Scientist: The target is a D-isomer specific 2-hydroxyacid dehydrogenase catalytic domain-containing protein from Actinomycetota: MSVVAYAPDLIDRSKLSAAAPELRFVNRPGDLAAAAVGAELVVVDLARPGVLEVLAEVTAVARVIGFGSHVDRATLEQADAAGCEAMPRSQFFRSLGELLSP

The starting nanobody, numbered sequentially along its chain, is: EVQVVESGGGLVQPGGSLRLSCAASGFTSGIRELSMAWYRQAPGNQHERVAIIIGESKTLYPDSVKGRFTISRDNAKNTGYLQMNSLKSEDTAVYYCARRVMSRRGRPPEDYWGQGTQVTVSS

This is the structural model for those sequences.
């Protein structure tokens, strides 16, 4: 399964790489839609500037899972409305192996 | 329910052109289309996406068809098109149209596929 991620936090990247060693990272939210063309799954850190603004374009191309703060309901709801499977950060990393498994 | 129908396939000589159509129906006020894409599959191969149009005008193509294929749409007719020029024997495949829609809040977008239309490039 081909996975693309936008997750700038170095610890998050380490966890993602351990769960999906062939995962590719992008460095900017604006690169997500193009990178998603060949991807089966896109993973995004919803707390980062610029991510919410590109979600509709990315969900038009691929399945998108996003993680954010459980107390930031507005962000999670906005991502959901754009077609992203939004979930709290703790839920995402607890389920990581299942979500990224081929 | 959303229904998708491809048409316009056929037999053509190398170097020739075809225009495929992707007609859709069943879009209600609660359904929002996110993208339309064309895929192809030759026997023994996996699906290859050969064109996608996102929203109104953003288009993407793989290198194998870039410059030869053009995707477009006519929103008034709920119909998309794939113009295929400079066709090669390698383009022989069944071509499928997929319409990606947001149909329900809280659920992922869904793809609706047509039945496929055969394109054969042979002298």
């Amino acid at each position: 399964m081909s996975v693309v991620a936008y997750a700038p936090d170095l610890i998050d990247r380490s966890k993602l790489s351990a769960a999906a060693p062939e995962l590719r990272f992008v460095n900017r939210p604006g690169d997500l839609a193009a990178a998603a063309v060949g991807a089966e799954l896109v993973v995004v850190d919803l707390a980062r500037p610029g991510v919410l603004e590109v979600l509709a374009e990315v969900t038009a191309v691929a399945r998108v899972i996003g993680f954010g703060s459980h107390v930031d309901r507005a962000t999670l709801e906005q991502a959901d409305a754009a077609g992203c499977e939004a979930m709290p950060r703790s839920q995402f990393f607890r389920s990581l192996g299942e979500l990224l498994s081929p | 329910e959303v229904q998708v129908v491809e048409s316009g396939g056929g037999l053509v000589q190398p170097g020739g052109s075809l225009r495929l159509s992707c007609a859709a129906s069943g879009f209600t006020s609660g359904i929002r289309e996110l993208s339309m894409a064309w895929y192809r599959q030759a026997p023994g191969n996996q699906h290859e996406r050969v064109a996608i149009i996102i929203g109104e005008s953003k288009t993407l193509y793989p290198d194998s068809v870039k410059g030869r294929f053009t995707i477009s749409r006519d929103n008034a007719k709920n119909t998309g098109y794939l113009q295929m020029n400079s066709l090669k024997s390698e383009d022989t495949a069944v071509y499928y149209c997929a319409r990606r829609v947001m149909s329900r809040r809280g659920r992922p977008p869904e793809d609706y596929w047509g039945q496929g239309t055969q394109v054969t490039v042979s002298s």

Colleague: All the structures and binding outcomes here are computational predictions, and none has been measured.

Scientist: What does S35W, in the binder's CDR1, do?

Colleague: It is expected to hurt. Ser35 sits against target Ala60 and hydrogen-bonds to its backbone, whereas the mutant cannot be placed reliably on the target. Tryptophan lacks the hydroxyl and is probably too bulky for such a close approach.

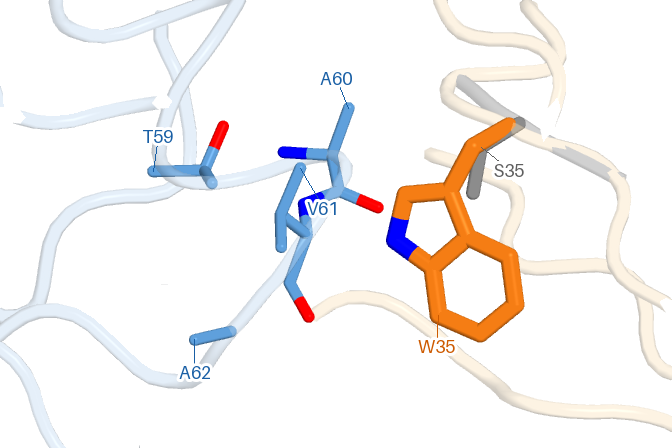
S35W laid onto the earlier design's pose, with the old side chain gray, the new one orange and target Thr59 to Ala62 blue. Only one of the repeated predictions is pictured each time, with dashes for its possible hydrogen bonds; a bond that most other predictions lack is treated as absent in the text.

Scientist: And E110Y, in CDR3?

Colleague: Predicted affinity is higher, making this the best design so far. Neither the glutamate nor the tyrosine keeps a steady hold on the target. Elsewhere, binder Arg49 gains a hydrogen bond to the backbone of target Val61, and binder Ile52 comes to rest against that valine. The benefit may be indirect, perhaps through a shift in how the nanobody sits.

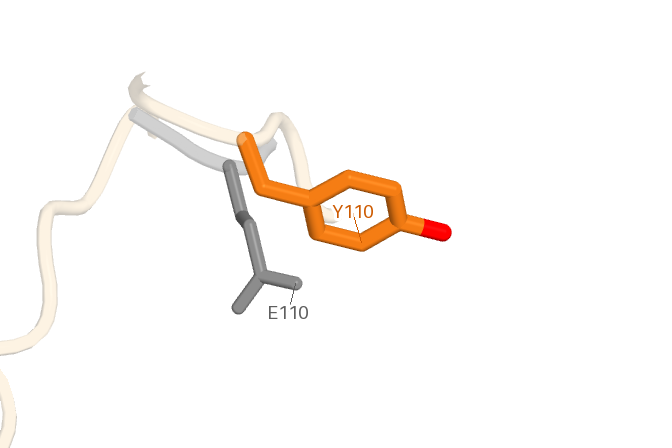
E110Y, with no target residue close enough to be drawn.

Scientist: With Tyr110 kept, what about R100V in CDR3?

Colleague: That is a large predicted loss. Arg100 lies against target Ala60 and hydrogen-bonds to the backbone of Thr59 and Ala62. Valine's short side chain cannot donate hydrogen bonds, which may be why no dependable binding arrangement emerges.

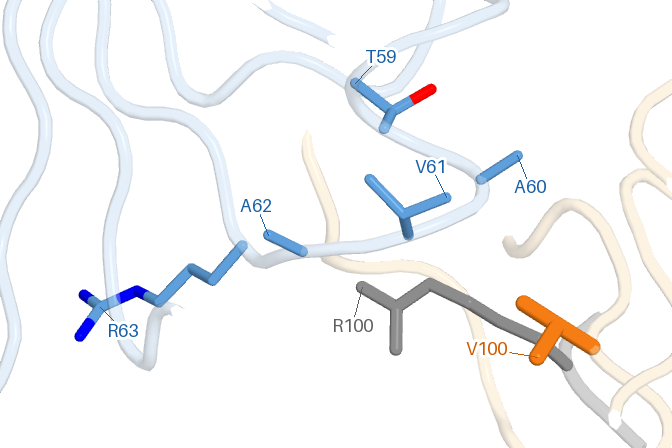
R100V beside target Thr59 to Arg63.

Scientist: How does I54G, in CDR2, fare?

Colleague: The calculation strongly disfavors it. Ile54 covers target Ala60 and Val61, and with glycine the binder's position becomes uncertain. Removing the side chain probably leaves this nonpolar patch uncovered and may loosen the loop.

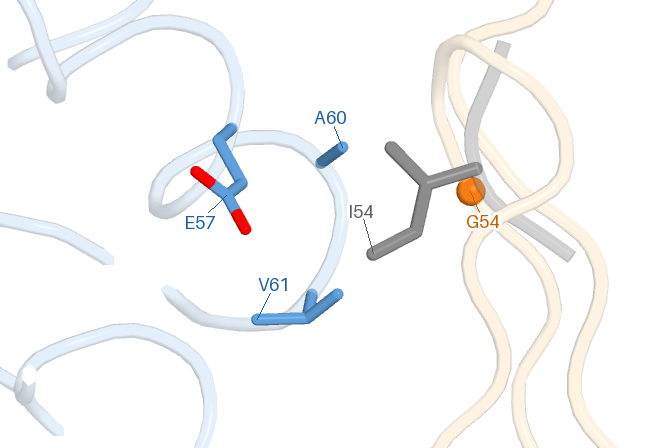
I54G beside target Glu57, Ala60 and Val61.

Scientist: What happens with M102R, in CDR3?

Colleague: This mutant is expected to be a much weaker binder. Met102 rests on target Ala82 and Gly83, while the arginine version finds no convincing fit. Those small residues seem to suit a flexible, nonpolar partner, and they have no opposite charge to offset the cost of burying arginine.

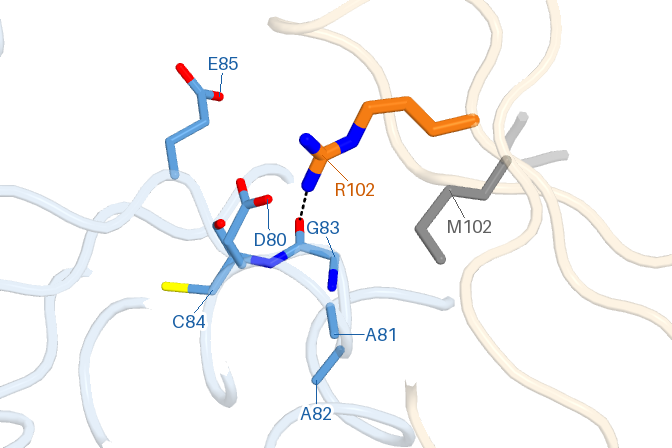
M102R beside target Asp80 to Glu85.

Scientist: What about R100D, in the same loop?

Colleague: Predicted affinity is far lower. No reliable complex replaces the one in which Arg100 bonds to the backbone of target Thr59 and Ala62. Backbone carbonyl oxygens need a hydrogen-bond donor, and aspartate is a short, negatively charged acceptor, so it presumably cannot take over.

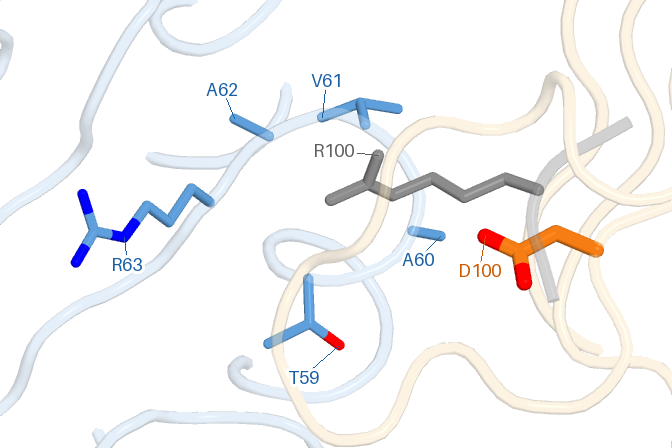
R100D beside target Thr59 to Arg63.

Scientist: And R107G, further along CDR3?

Colleague: It is expected to help, and it joins E110Y in the best design so far. Arg107 leans on target Asp80 and forms a salt bridge with it, while Gly107 has no lasting contact. The contacts therefore don't explain the result. Possibly glycine lets the loop adopt a more comfortable shape, and salt bridges exposed to water are often worth little.

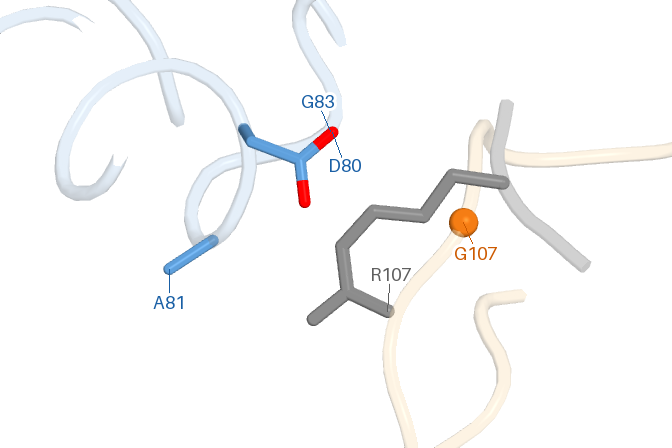
R107G beside target Asp80, Ala81 and Gly83.

Scientist: What does the neighboring substitution P108R do?

Colleague: Predicted affinity is essentially unchanged, so proline stays. Pro108 only grazes target Gly83 and Glu85. Arginine reaches target Arg63 and Glu85, forming a salt bridge with the latter, and binder Gly107 gains a backbone-to-backbone hydrogen bond with target Asp80. However, the new positive charge sits close to that of Arg63, and repulsion may cancel the gains.

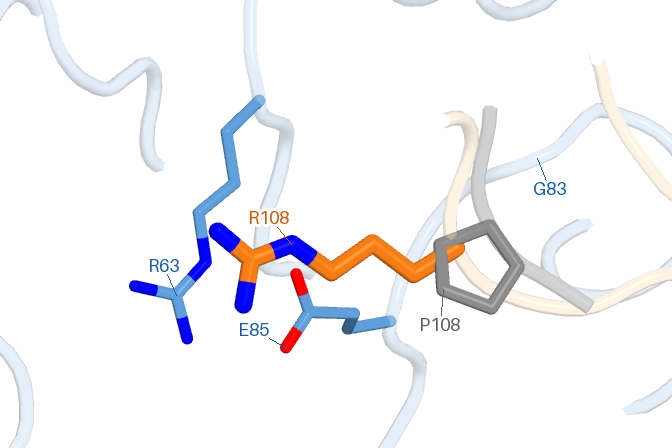
P108R beside target Arg63, Gly83 and Glu85.

Scientist: And P109Y, one position along?

Colleague: It is expected to hurt badly. Pro109 nestles against target Gly83, but the mutant has no well-defined placement. A target glycine allows a close approach to the backbone, which may suit the compact proline ring better than a large aromatic one. Proline may also hold CDR3 in shape.

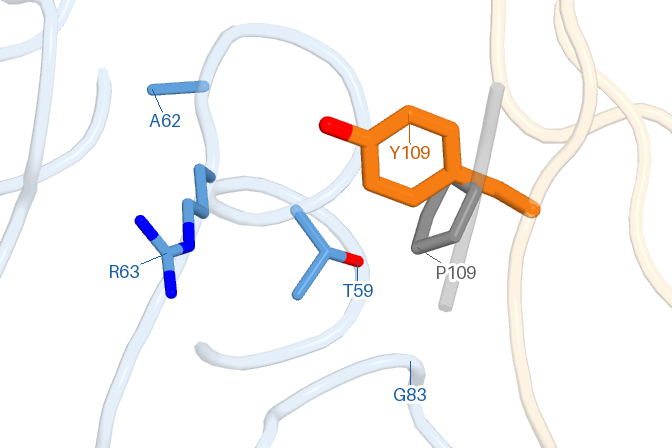
P109Y beside target Thr59, Ala62, Arg63 and Gly83.

Scientist: How does I52L, in CDR2, come out?

Colleague: As a large predicted loss. Leucine touches target Val61 just as isoleucine does, but the binder's framework residue Arg49 no longer lies against target Val37 and Val61. Moving the side chain's branch point may disturb the surrounding fit, so even a conservative substitution can affect contacts beyond its own.

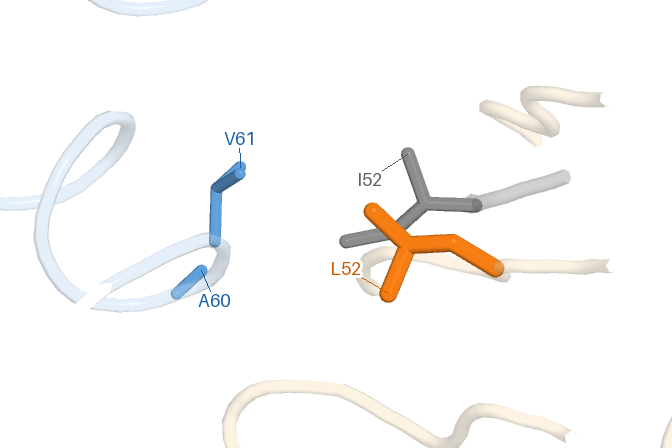
I52L beside target Ala60 and Val61.

Scientist: What about I54L, also in CDR2?

Colleague: The calculation favors it, and it enters the best design so far alongside E110Y and R107G. Leu54 keeps isoleucine's contacts with target Ala60 and Val61 and also reaches Glu57, while binder Pro62 settles against target Val37. Taken with the glycine mutant, this suggests that the position needs nonpolar bulk and that leucine's shape fits better.

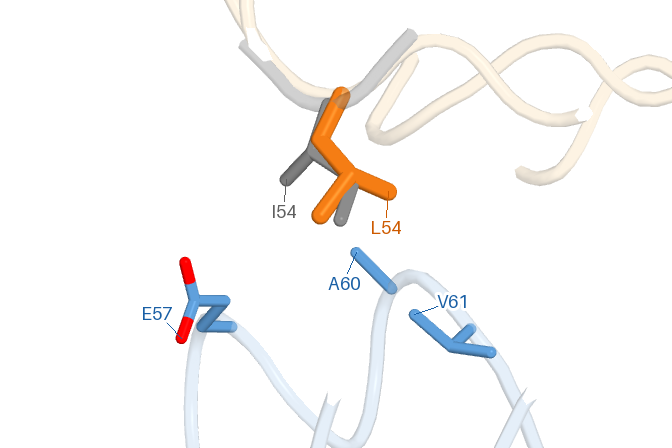
I54L beside target Glu57, Ala60 and Val61.

Scientist: On that background, what does S35L do in CDR1?

Colleague: Predicted affinity drops sharply. Leucine cannot reproduce the hydrogen bond from the Ser35 side chain to the backbone of target Ala60, and the modelled complex becomes unreliable. Like tryptophan, it adds bulk and removes the hydroxyl, so either change could be responsible.

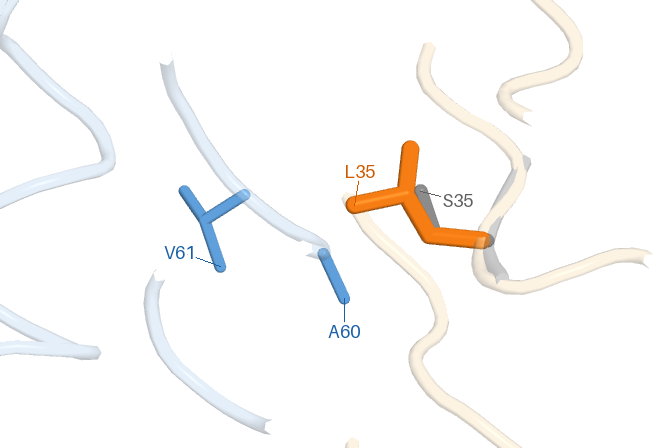
S35L laid onto the earlier design's pose, beside target Ala60 and Val61.

Scientist: And R100V, now that the binder carries Gly107 and Leu54?

Colleague: It is again expected to be a far weaker binder. Here Arg100 lies along target Ala60 and Ala62 and still bonds to the backbone of Thr59 and Ala62. Valine leaves the placement unresolved, so the intervening substitutions apparently do not make arginine dispensable.

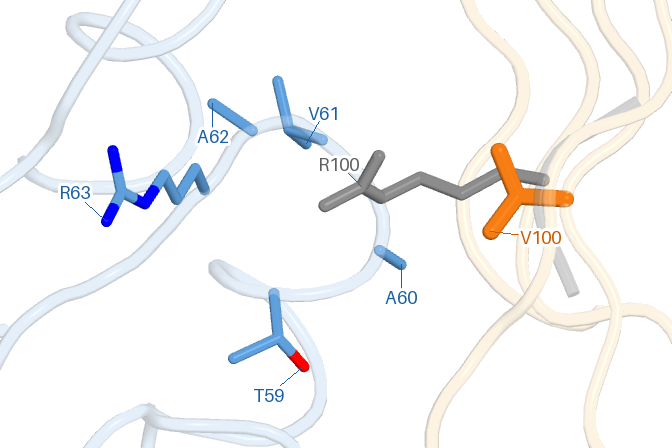
R100V laid onto the earlier design's pose, beside target Thr59 to Arg63.

Scientist: What comes of L60Q, in the binder's CDR2?

Colleague: It is heavily disfavored by the calculation. Binder Leu60 covers Ala33, Ala34 and Val37 on a target helix, and the mutant has no trustworthy fit. Glutamine is similar in size, but its polar amide would probably give up water without finding good partners on this nonpolar surface.

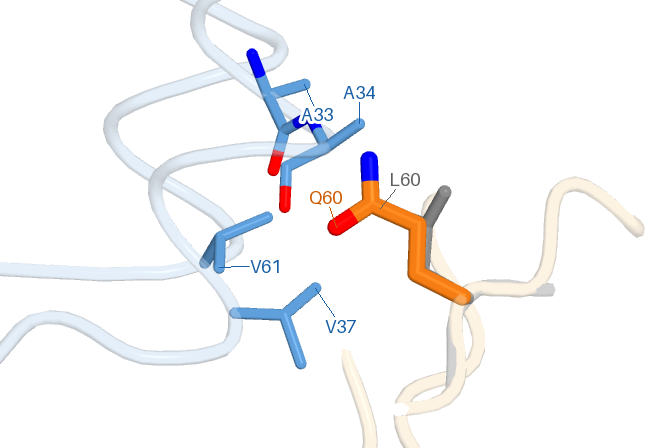
L60Q laid onto the earlier design's pose, beside target Ala33, Ala34, Val37 and Val61.

Scientist: How about P109L, in CDR3?

Colleague: The predicted loss is large. Where Pro109 meets target Gly83, leucine yields no clear binding arrangement. Since tyrosine fares similarly, hydrophobic character alone seems insufficient, and proline's compactness or rigidity is the likelier requirement.

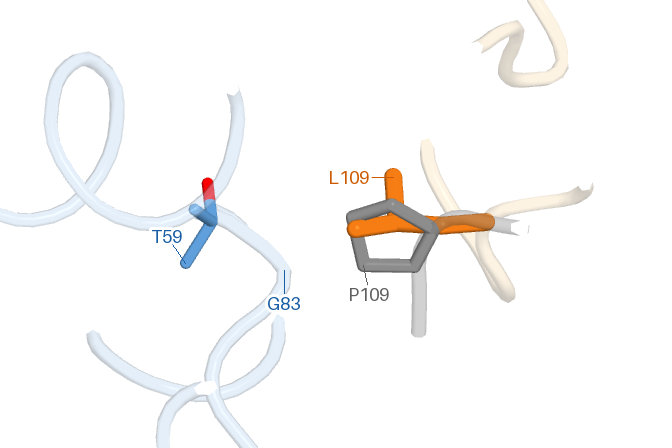
P109L laid onto the earlier design's pose, beside target Thr59 and Gly83.

Scientist: And R100M, in the same loop?

Colleague: That is expected to hurt greatly, and the mutant cannot be positioned with confidence. Methionine could in principle mimic arginine's long stem against target Ala60 and Ala62, but not its hydrogen bonds to the backbone of Thr59 and Ala62. With valine and aspartate, this points to a need for arginine's positively charged, hydrogen-donating tip.

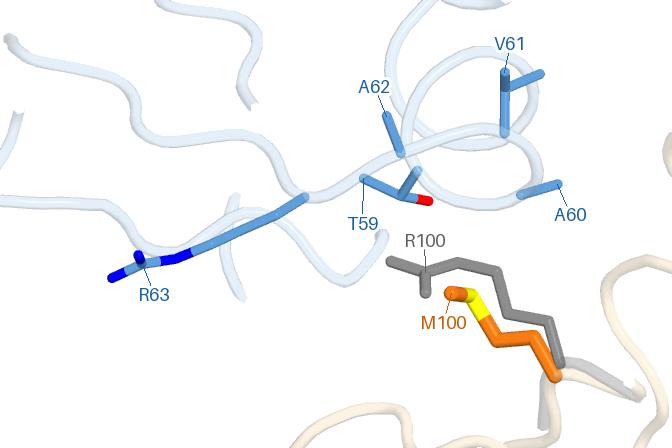
R100M laid onto the earlier design's pose, beside target Thr59 to Arg63.

Scientist: Which design is best overall?

Colleague: I54L+R107G+E110Y, which has a confidently predicted interface and is expected to be a much stronger binder than the starting nanobody.

Its sequence is: EVQVVESGGGLVQPGGSLRLSCAASGFTSGIRELSMAWYRQAPGNQHERVAIILGESKTLYPDSVKGRFTISRDNAKNTGYLQMNSLKSEDTAVYYCARRVMSRRGGPPYDYWGQGTQVTVSS

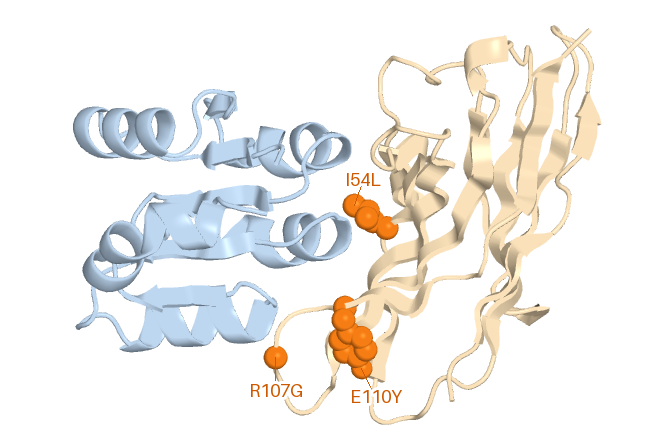
The whole final complex, with the target pale blue, the binder pale orange and I54L+R107G+E110Y as orange spheres.

Scientist: So what does this target want from a binder?

Colleague: The predictions favor closely fitted nonpolar side chains over its alanine- and valine-rich surface. Binder Leu60 and Pro62 cover the target helix around Val37, while binder Leu34, Ile52 and Leu54 cover the patch formed by target Ala60 and Val61. Shape matters, with isoleucine preferred at binder position 52 and leucine at 54. Near target Gly83, the preferred partners are flexible, uncharged Met102 and compact Pro109.

They also favor hydrogen bonds to the target's backbone, from a small serine at binder position 35 and a long arginine at 100. Binder Arg49 makes such bonds too, and binder Lys58 pairs with target Glu57, though no mutant tests either. In CDR3, Gly107 and Tyr110 are favored without steady contacts of their own, and an extra salt bridge does not guarantee a predicted gain.

In the binder, the predictions argue against bulky residues at 35, stripping the side chain from 54, adding polarity at 60 or positive charge at 102, and replacing Arg100 or Pro109.